Shaping a nanobody against a LysM domain-containing protein

A surface made largely of strands poses a mixed chemical problem: a binder must cover exposed nonpolar side chains while accommodating the backbone groups and acidic residues beside them. The site here belonged to a LysM domain-containing protein from Eubacteriales.

Target sequence: MKYTIKKGDTLARISYRFKTPLKSIIYANNITSPDTINVGDTIIIPDEQDNPFAIEIITKNRILKLLSNDKVLKEYSVAVGKPSTPTPKGSWTIIKKGLWGEQFGGYFMQLSVPWGIYGIHGTNKPWSIGTRASNGCIRMYSNQAAEVYSIIPLNTPVLIY

Starting nanobody: EVQLLESGGGEVQPGGSLRLSCAASGFTLSNYYMSWYRQAPGKQREWVSVINPSGVTVYAESVKGRFTISRDNAKNTLYLQMSSLRAEDTAVYYCAKSGYQRFSYSQYWGQGTLVTVKP

Modelled complex:
């Protein structure tokens, strides 16, 4: 949603009011200092409709990039699928988010792949990060999966190549 | 509703060229990641190329330097210019819209257009 800053607003109060993590609002609007927010400014509060976020996963390098407005915000080391069970290359979206079992490290972001259940998730195998170890899913350190999970809405585009 | 209609497939000699088109309706094409995929007989559907809303393009390694994805926003149409065609490029080519749809992911695909590269 688009929101116009009113007198007495803070980013923390806006985050609480709209139940949107503060980092999600900060990253969506490229906010580097709280003092740059003025009454009458319009900001993006990320949701499925107003979603500036995208994910790129580079299987060759085992890297996940989090983007806002087509600019790289953060890079994360990931595990990808083994050669025999490769991570599906393509242009996908996040269709579901949930707190899944311990094998997924708690945080699961399901991709729109039509022939199987694939996701970006945490892991109980942190030693596998940076390798080709999974059955096709993308593994992250669980604290990093939790961060991405908190930032992105549903319908976030995910490009895997 | 979202509709994608591929055209421009046909038979071509090795080394030849074709341009595929995908007419989109029910949405503004330039707001989405738009892709081409292909499926050869007996093989899994594979990703070929994507163009994002900003016009950034990415290609599968097997087609890089030979295929060019583009769009015409005024016509709401996606293109795939294929050149230096090889026998292994024989496949049904699908246009795809990135994004979640309420009823099924298959609603993001066209019916496909067949490209045959004769030996």

Every structure and outcome below reflects a prediction model's view of the interface, and none was measured in a laboratory. Each round was compared with the parent, the best design up to that point. Numbering runs sequentially along each chain, not by an antibody scheme, and residues are the nanobody's unless assigned to the target.

Round 1 put glutamine in place of Val50 in CDR2 and, in CDR3, tyrosine in place of Ser98 and serine in place of both Tyr100 and Tyr105. The old residues contacted target Leu159, Ser91, Asn155 and Ser112, respectively. The variant came out far behind in the prediction. It had no reliable pose, and no single change could be blamed.

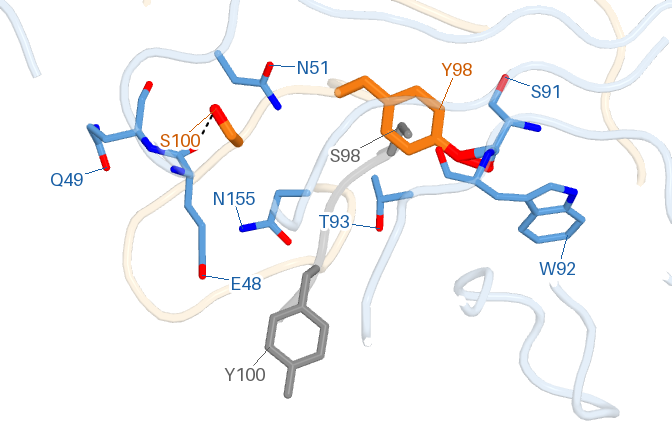
Tyr98 and Ser100 near target Ser91 and Asn155, with old side chains gray, new ones orange and target residues blue. Here and below, any dashes link polar atoms that lie close in one sampled model; the text counts only contacts that most of the models share.

Round 2 tried threonine in place of Pro53, leucine in place of Ser98, arginine in place of Tyr100 and glycine in place of Gln101. Only Ser98 and Tyr100 had steady partners, hydrogen bonding to target Ser91 and Asn155. Binding was predicted to be greatly impaired, and the model could not place the nanobody with confidence.

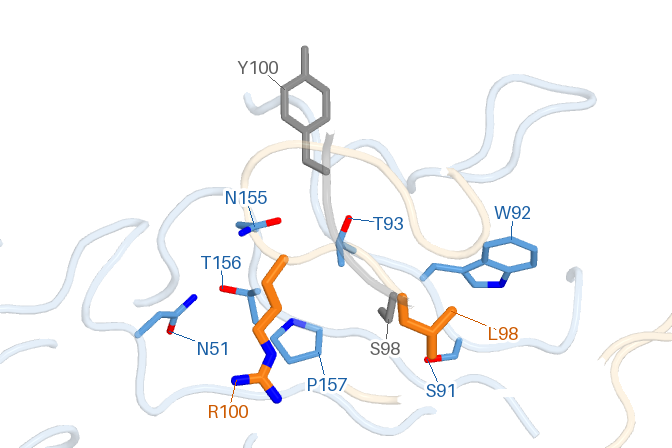
Arg100 and Leu98, laid onto the parent's pose, near target Ser91 and Asn155.

Round 3 combined phenylalanine in place of Asn52, glycine in place of Ser98, aspartate in place of Gly99 and proline in place of Ser106. Ser98 bonded to target Ser91, Asn52 grazed target Asp70, Gly99 grazed target Thr93 and Asn155, and Ser106 had no regular partner. By the model, this variant was far less likely to bind. Its placement was too uncertain to show why.

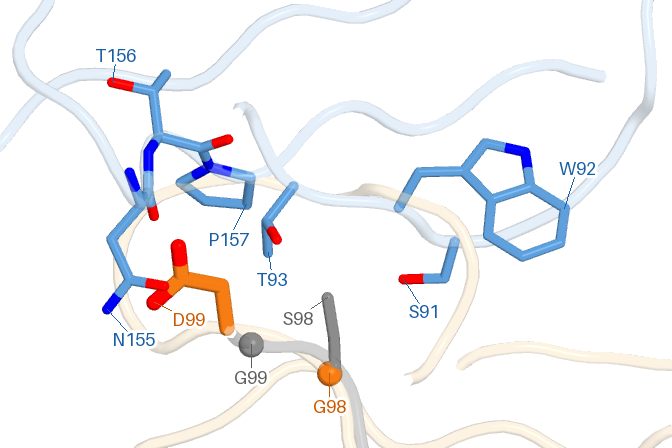
Gly98 and Asp99, laid onto the parent's pose, near target Ser91, Thr93 and Asn155.

Round 4 put tyrosine in place of Ser98 and valine in place of Tyr105, which had met target Ser91 and Ser112. The pair was predicted to be very damaging. No dependable pose emerged, though a ring may have been too bulky for position 98.

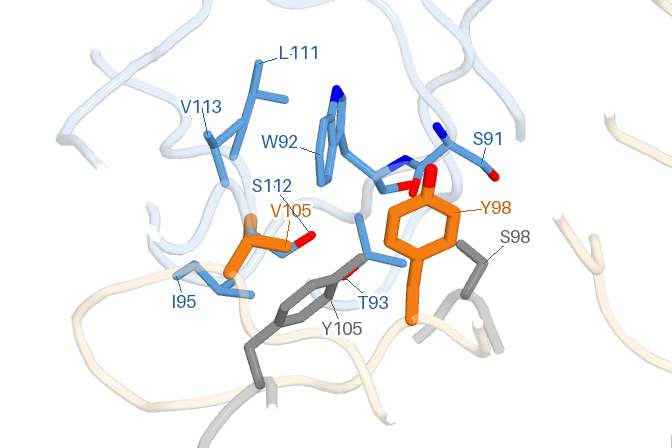
Tyr98 and Val105, laid onto the parent's pose, near target Ser91 and Ser112.

Round 5 introduced leucine in place of Tyr33, a CDR1 residue resting on target Pro157, and aspartate in place of the lightly engaged Gly99. The prediction put it far behind, without a settled pose. Aromatic rings stack well on proline, so losing this one possibly contributed.

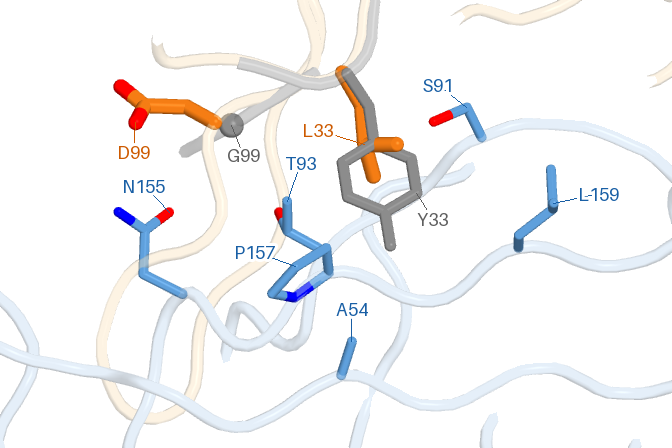
Leu33 and Asp99, laid onto the parent's pose, near target Pro157 and Asn155.

Round 6 used isoleucine in place of Tyr33, threonine in place of Ser35 and arginine in place of both Asn52 and Tyr105. The tyrosines lay against target Pro157 and Ser112, while Ser35 and Asn52 brushed target Ser91 and Asp70. Predicted binding weakened sharply, and there was no trustworthy geometry to interpret.

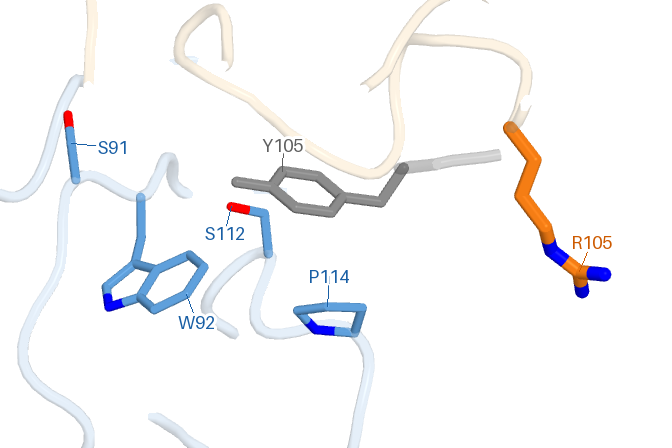
Arg105, laid onto the parent's pose, near target Ser112 and Pro114.

Round 7 put arginine in place of Val56, a CDR2 residue with no lasting target contact. The variant came out far ahead in the prediction and became the parent. Arg56 formed a salt bridge with target Glu56, although Ser98 lost a hydrogen bond to target Ser91. The long, positive side chain probably helped by reaching an acid that valine could neither touch nor complement.

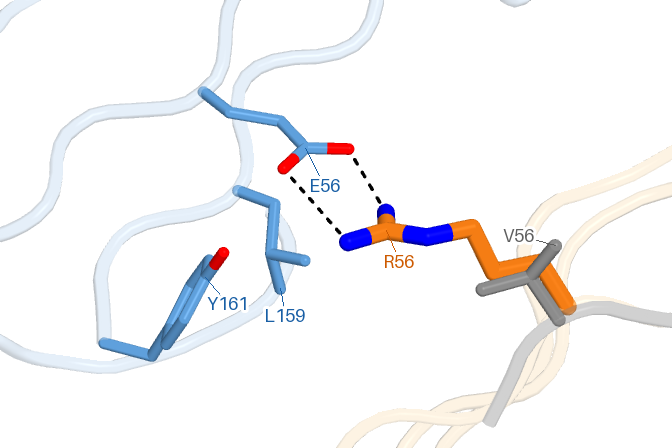
Arginine in place of Val56, near target Glu56, Leu159 and Tyr161.

Round 8 tried serine in place of Tyr33 and methionine in place of Tyr105. In this parent Tyr33 still covered target Pro157, while Tyr105 hydrogen bonded to target Glu48 and lay against target Ile95, Leu154 and Asn155. The changes were predicted to impair binding severely. Ser33 and Met105 only skimmed target Ser91 and Pro114, and framework Tyr37 left target Trp92, suggesting that lost packing went unreplaced.

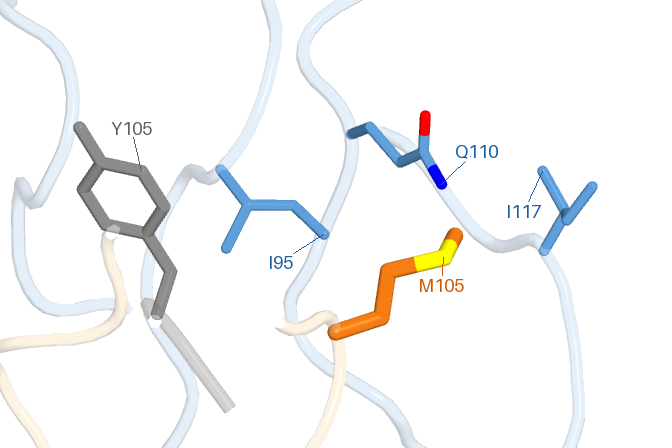
Met105 near target Ile95 and Gln110, with the parent laid onto the new pose.

Round 9 put glutamine in place of Ser98, which bonded to the backbone of target Ser91, and leucine in place of Tyr100, which held target Asn155. The model judged binding less likely. Gln98 reached target Thr93, but Leu100 disengaged and Tyr105 lost target Glu48 and Leu154, perhaps because CDR3 had shifted.

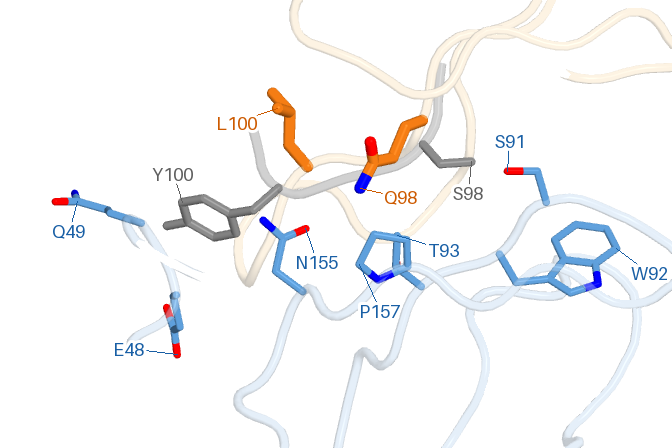
Gln98 and Leu100 near target Ser91, Thr93 and Asn155.

Round 10 brought asparagine in place of Tyr33, the partner of target Pro157, and histidine in place of Tyr105, which spanned target Glu48, Ile95, Leu154 and Asn155. This was predicted to be highly damaging. Both new residues made only glancing contacts, and Ser98 lost its bond to the target backbone. The smaller polar groups apparently covered too little surface.

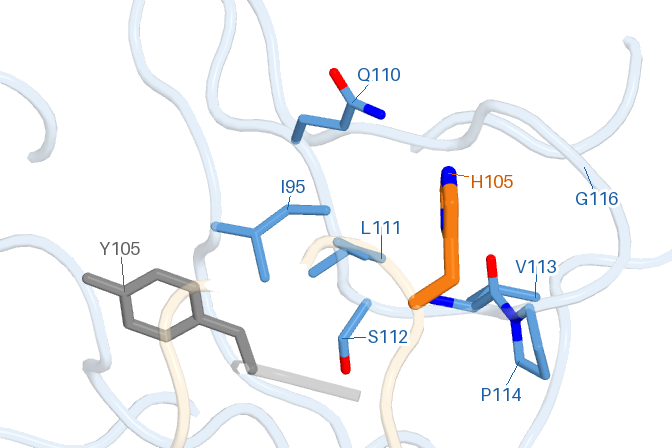
His105 near target Ile95 and Ser112, with the parent laid onto the new pose.

Round 11 put leucine in place of Asn52, by then hydrogen bonded to target Asp70, and serine in place of Phe103, which had no steady partner. The pair was predicted to improve binding, and both were carried forward. Neither new residue engaged the target consistently. Tyr33 gained packing against target Ser91, while Trp47 lost target Leu159 and Ser54 lost its bond to target Asp70. These contacts did not explain the gain.

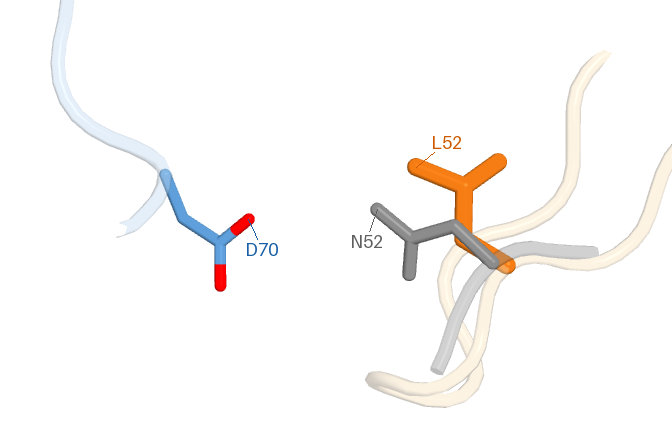
Leucine in place of Asn52, near target Asp70.

Round 12 combined valine in place of Leu52, alanine in place of Ser98, glycine in place of Tyr100 and glutamine in place of Tyr105. Leu52 was unengaged, whereas the others hydrogen bonded to target Ser91, Asn155 and Glu48, respectively, and both tyrosines added packing. The set was predicted to be advantageous and gave the next parent.

Ala98 nestled against target Ser91, and Gly100 kept the backbone bond to target Asn155, which needs no side chain. Val52 grazed target Asp70, Gln105 had no steady contact, and Trp47 and Ser54 regained target Leu159 and Asp70. Ser103 now met target Glu48, Leu154 and Asn155, so it may have taken over much of the role of Tyr105. No change could be credited alone.

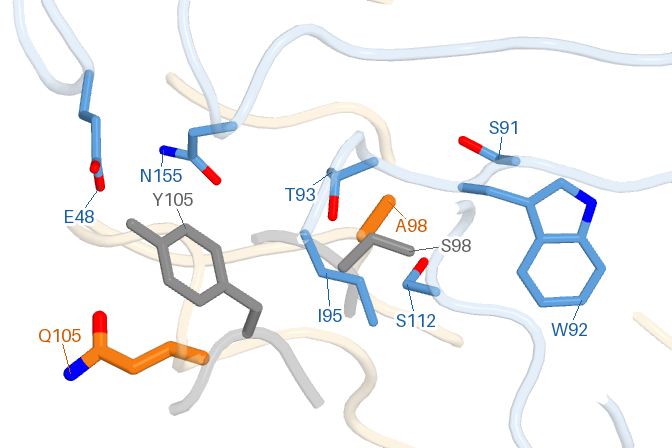
Ala98 and Gln105 with target Glu48, Ser91 and Ser112.

Round 13 tried phenylalanine in place of Val52, beside target Asp70, and asparagine in place of Ser103, which hydrogen bonded to target Glu48 through both backbone and side chain. The result fell far behind in the prediction. Phe52 leaned on target Leu159, but Asn103 merely brushed target Ile95 and Lys96, suggesting that CDR3 had lost an anchor.

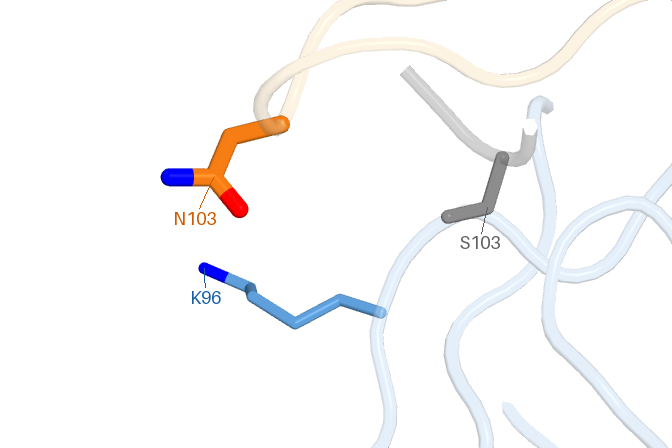
Asn103 near target Lys96, with the parent laid onto the new pose.

Round 14 put arginine in place of Tyr33, which sat on target Pro157, and glycine in place of Arg56, by then salt bridged to target Glu56 and Asp70. Binding became far less likely, by the model, and no pose was convincing. Removing ring packing and charge pairing together was a plausible cause.

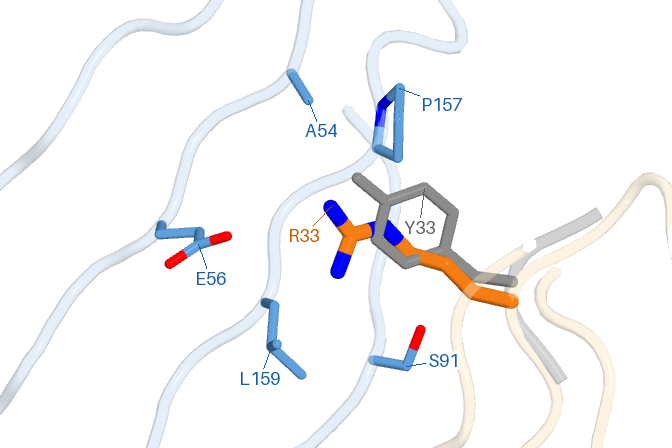
Arginine in place of Tyr33, near target Glu56 and Pro157.

Round 15 made one change, phenylalanine in place of Val52, which lightly touched target Asp70. It was predicted to weaken binding. The ring settled on target Leu159, but Trp47 lost that contact and Ser54 lost target Asp70, as though the added bulk displaced them. The steeper fall in round 13 suggested that Asn103 had carried its own cost.

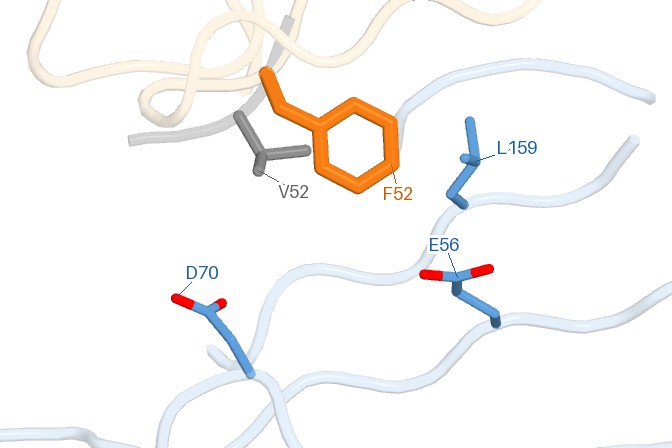
Phenylalanine in place of Val52, near target Asp70 and Leu159.

Round 16 put glycine in place of Ala98, which rested against target Ser91. Removing this methyl group was predicted to be very damaging. Gly98 made no steady contact, and Ser103 lost target Glu48 and Leu154. Alanine probably both filled a small space and restrained the loop.

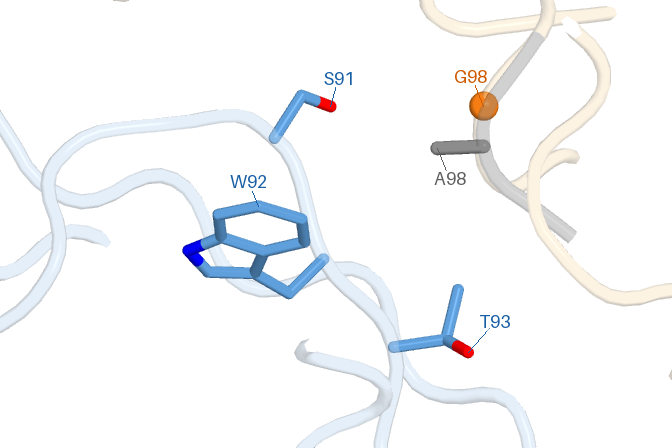
Glycine in place of Ala98, near target Ser91, Trp92 and Thr93.

Round 17 used threonine in place of Val50, asparagine in place of Arg102 and glutamine in place of both Gly99 and Ser103. Val50 covered target Leu159, Gly99 and Arg102 made faint contacts around target Asn155, and Ser103 held target Glu48, Leu154 and Asn155. The variant came out behind in the prediction. Thr50 kept its packing, but the new CDR3 residues made slight contact at most, and Gln107 lost a hydrogen bond to target Ser112. A loosened CDR3 seemed the likeliest reason.

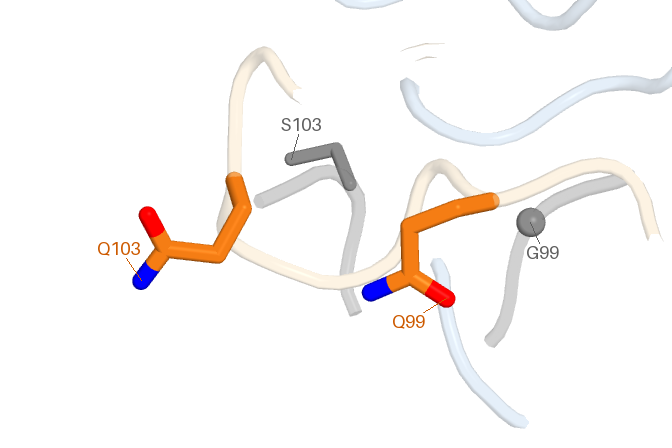
Gln103 and Gln99, with the parent laid onto the new pose and no target residue near enough to draw.

The round 12 design ranked highest in the series, far ahead of the start in the prediction and with a confidently modelled interface. It carried Val52, Arg56, Ala98, Gly100, Ser103 and Gln105.

Final nanobody: EVQLLESGGGEVQPGGSLRLSCAASGFTLSNYYMSWYRQAPGKQREWVSVIVPSGRTVYAESVKGRFTISRDNAKNTLYLQMSSLRAEDTAVYYCAKAGGQRSSQSQYWGQGTLVTVKP

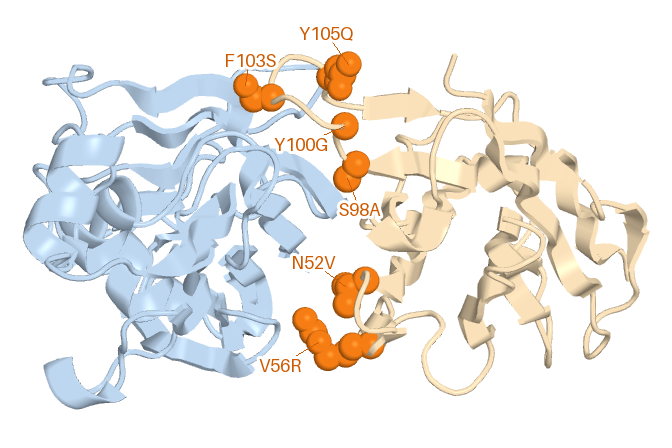
The final complex, with the target pale blue, the nanobody pale orange and side chains that differ from the start as orange spheres.

The predictions favored an aromatic and nonpolar core: Tyr33 on target Pro157, Tyr37 on target Gly90, and Trp47, Val50 and Val58 over the patch formed by target Leu159 and Tyr161. Beside it they favored a long, positive side chain at position 56 for target Glu56 and Asp70, the only gain traced to a single change, with Ser54 also bonding to that aspartate. In CDR3 they favored alanine at 98, a backbone bond from position 100 to target Asn155, a small hydroxyl side chain at 103 for target Glu48, and Gln107 bonding to target Ser91 and Ser112.

They disfavored glycine at 98 and phenylalanine at 52, each tested alone. Variants with bulky residues at 98 or without Tyr33 also fell behind, though always alongside other changes. The tyrosines at 100 and 105 appeared dispensable only in the combination where smaller residues kept CDR3 against the target.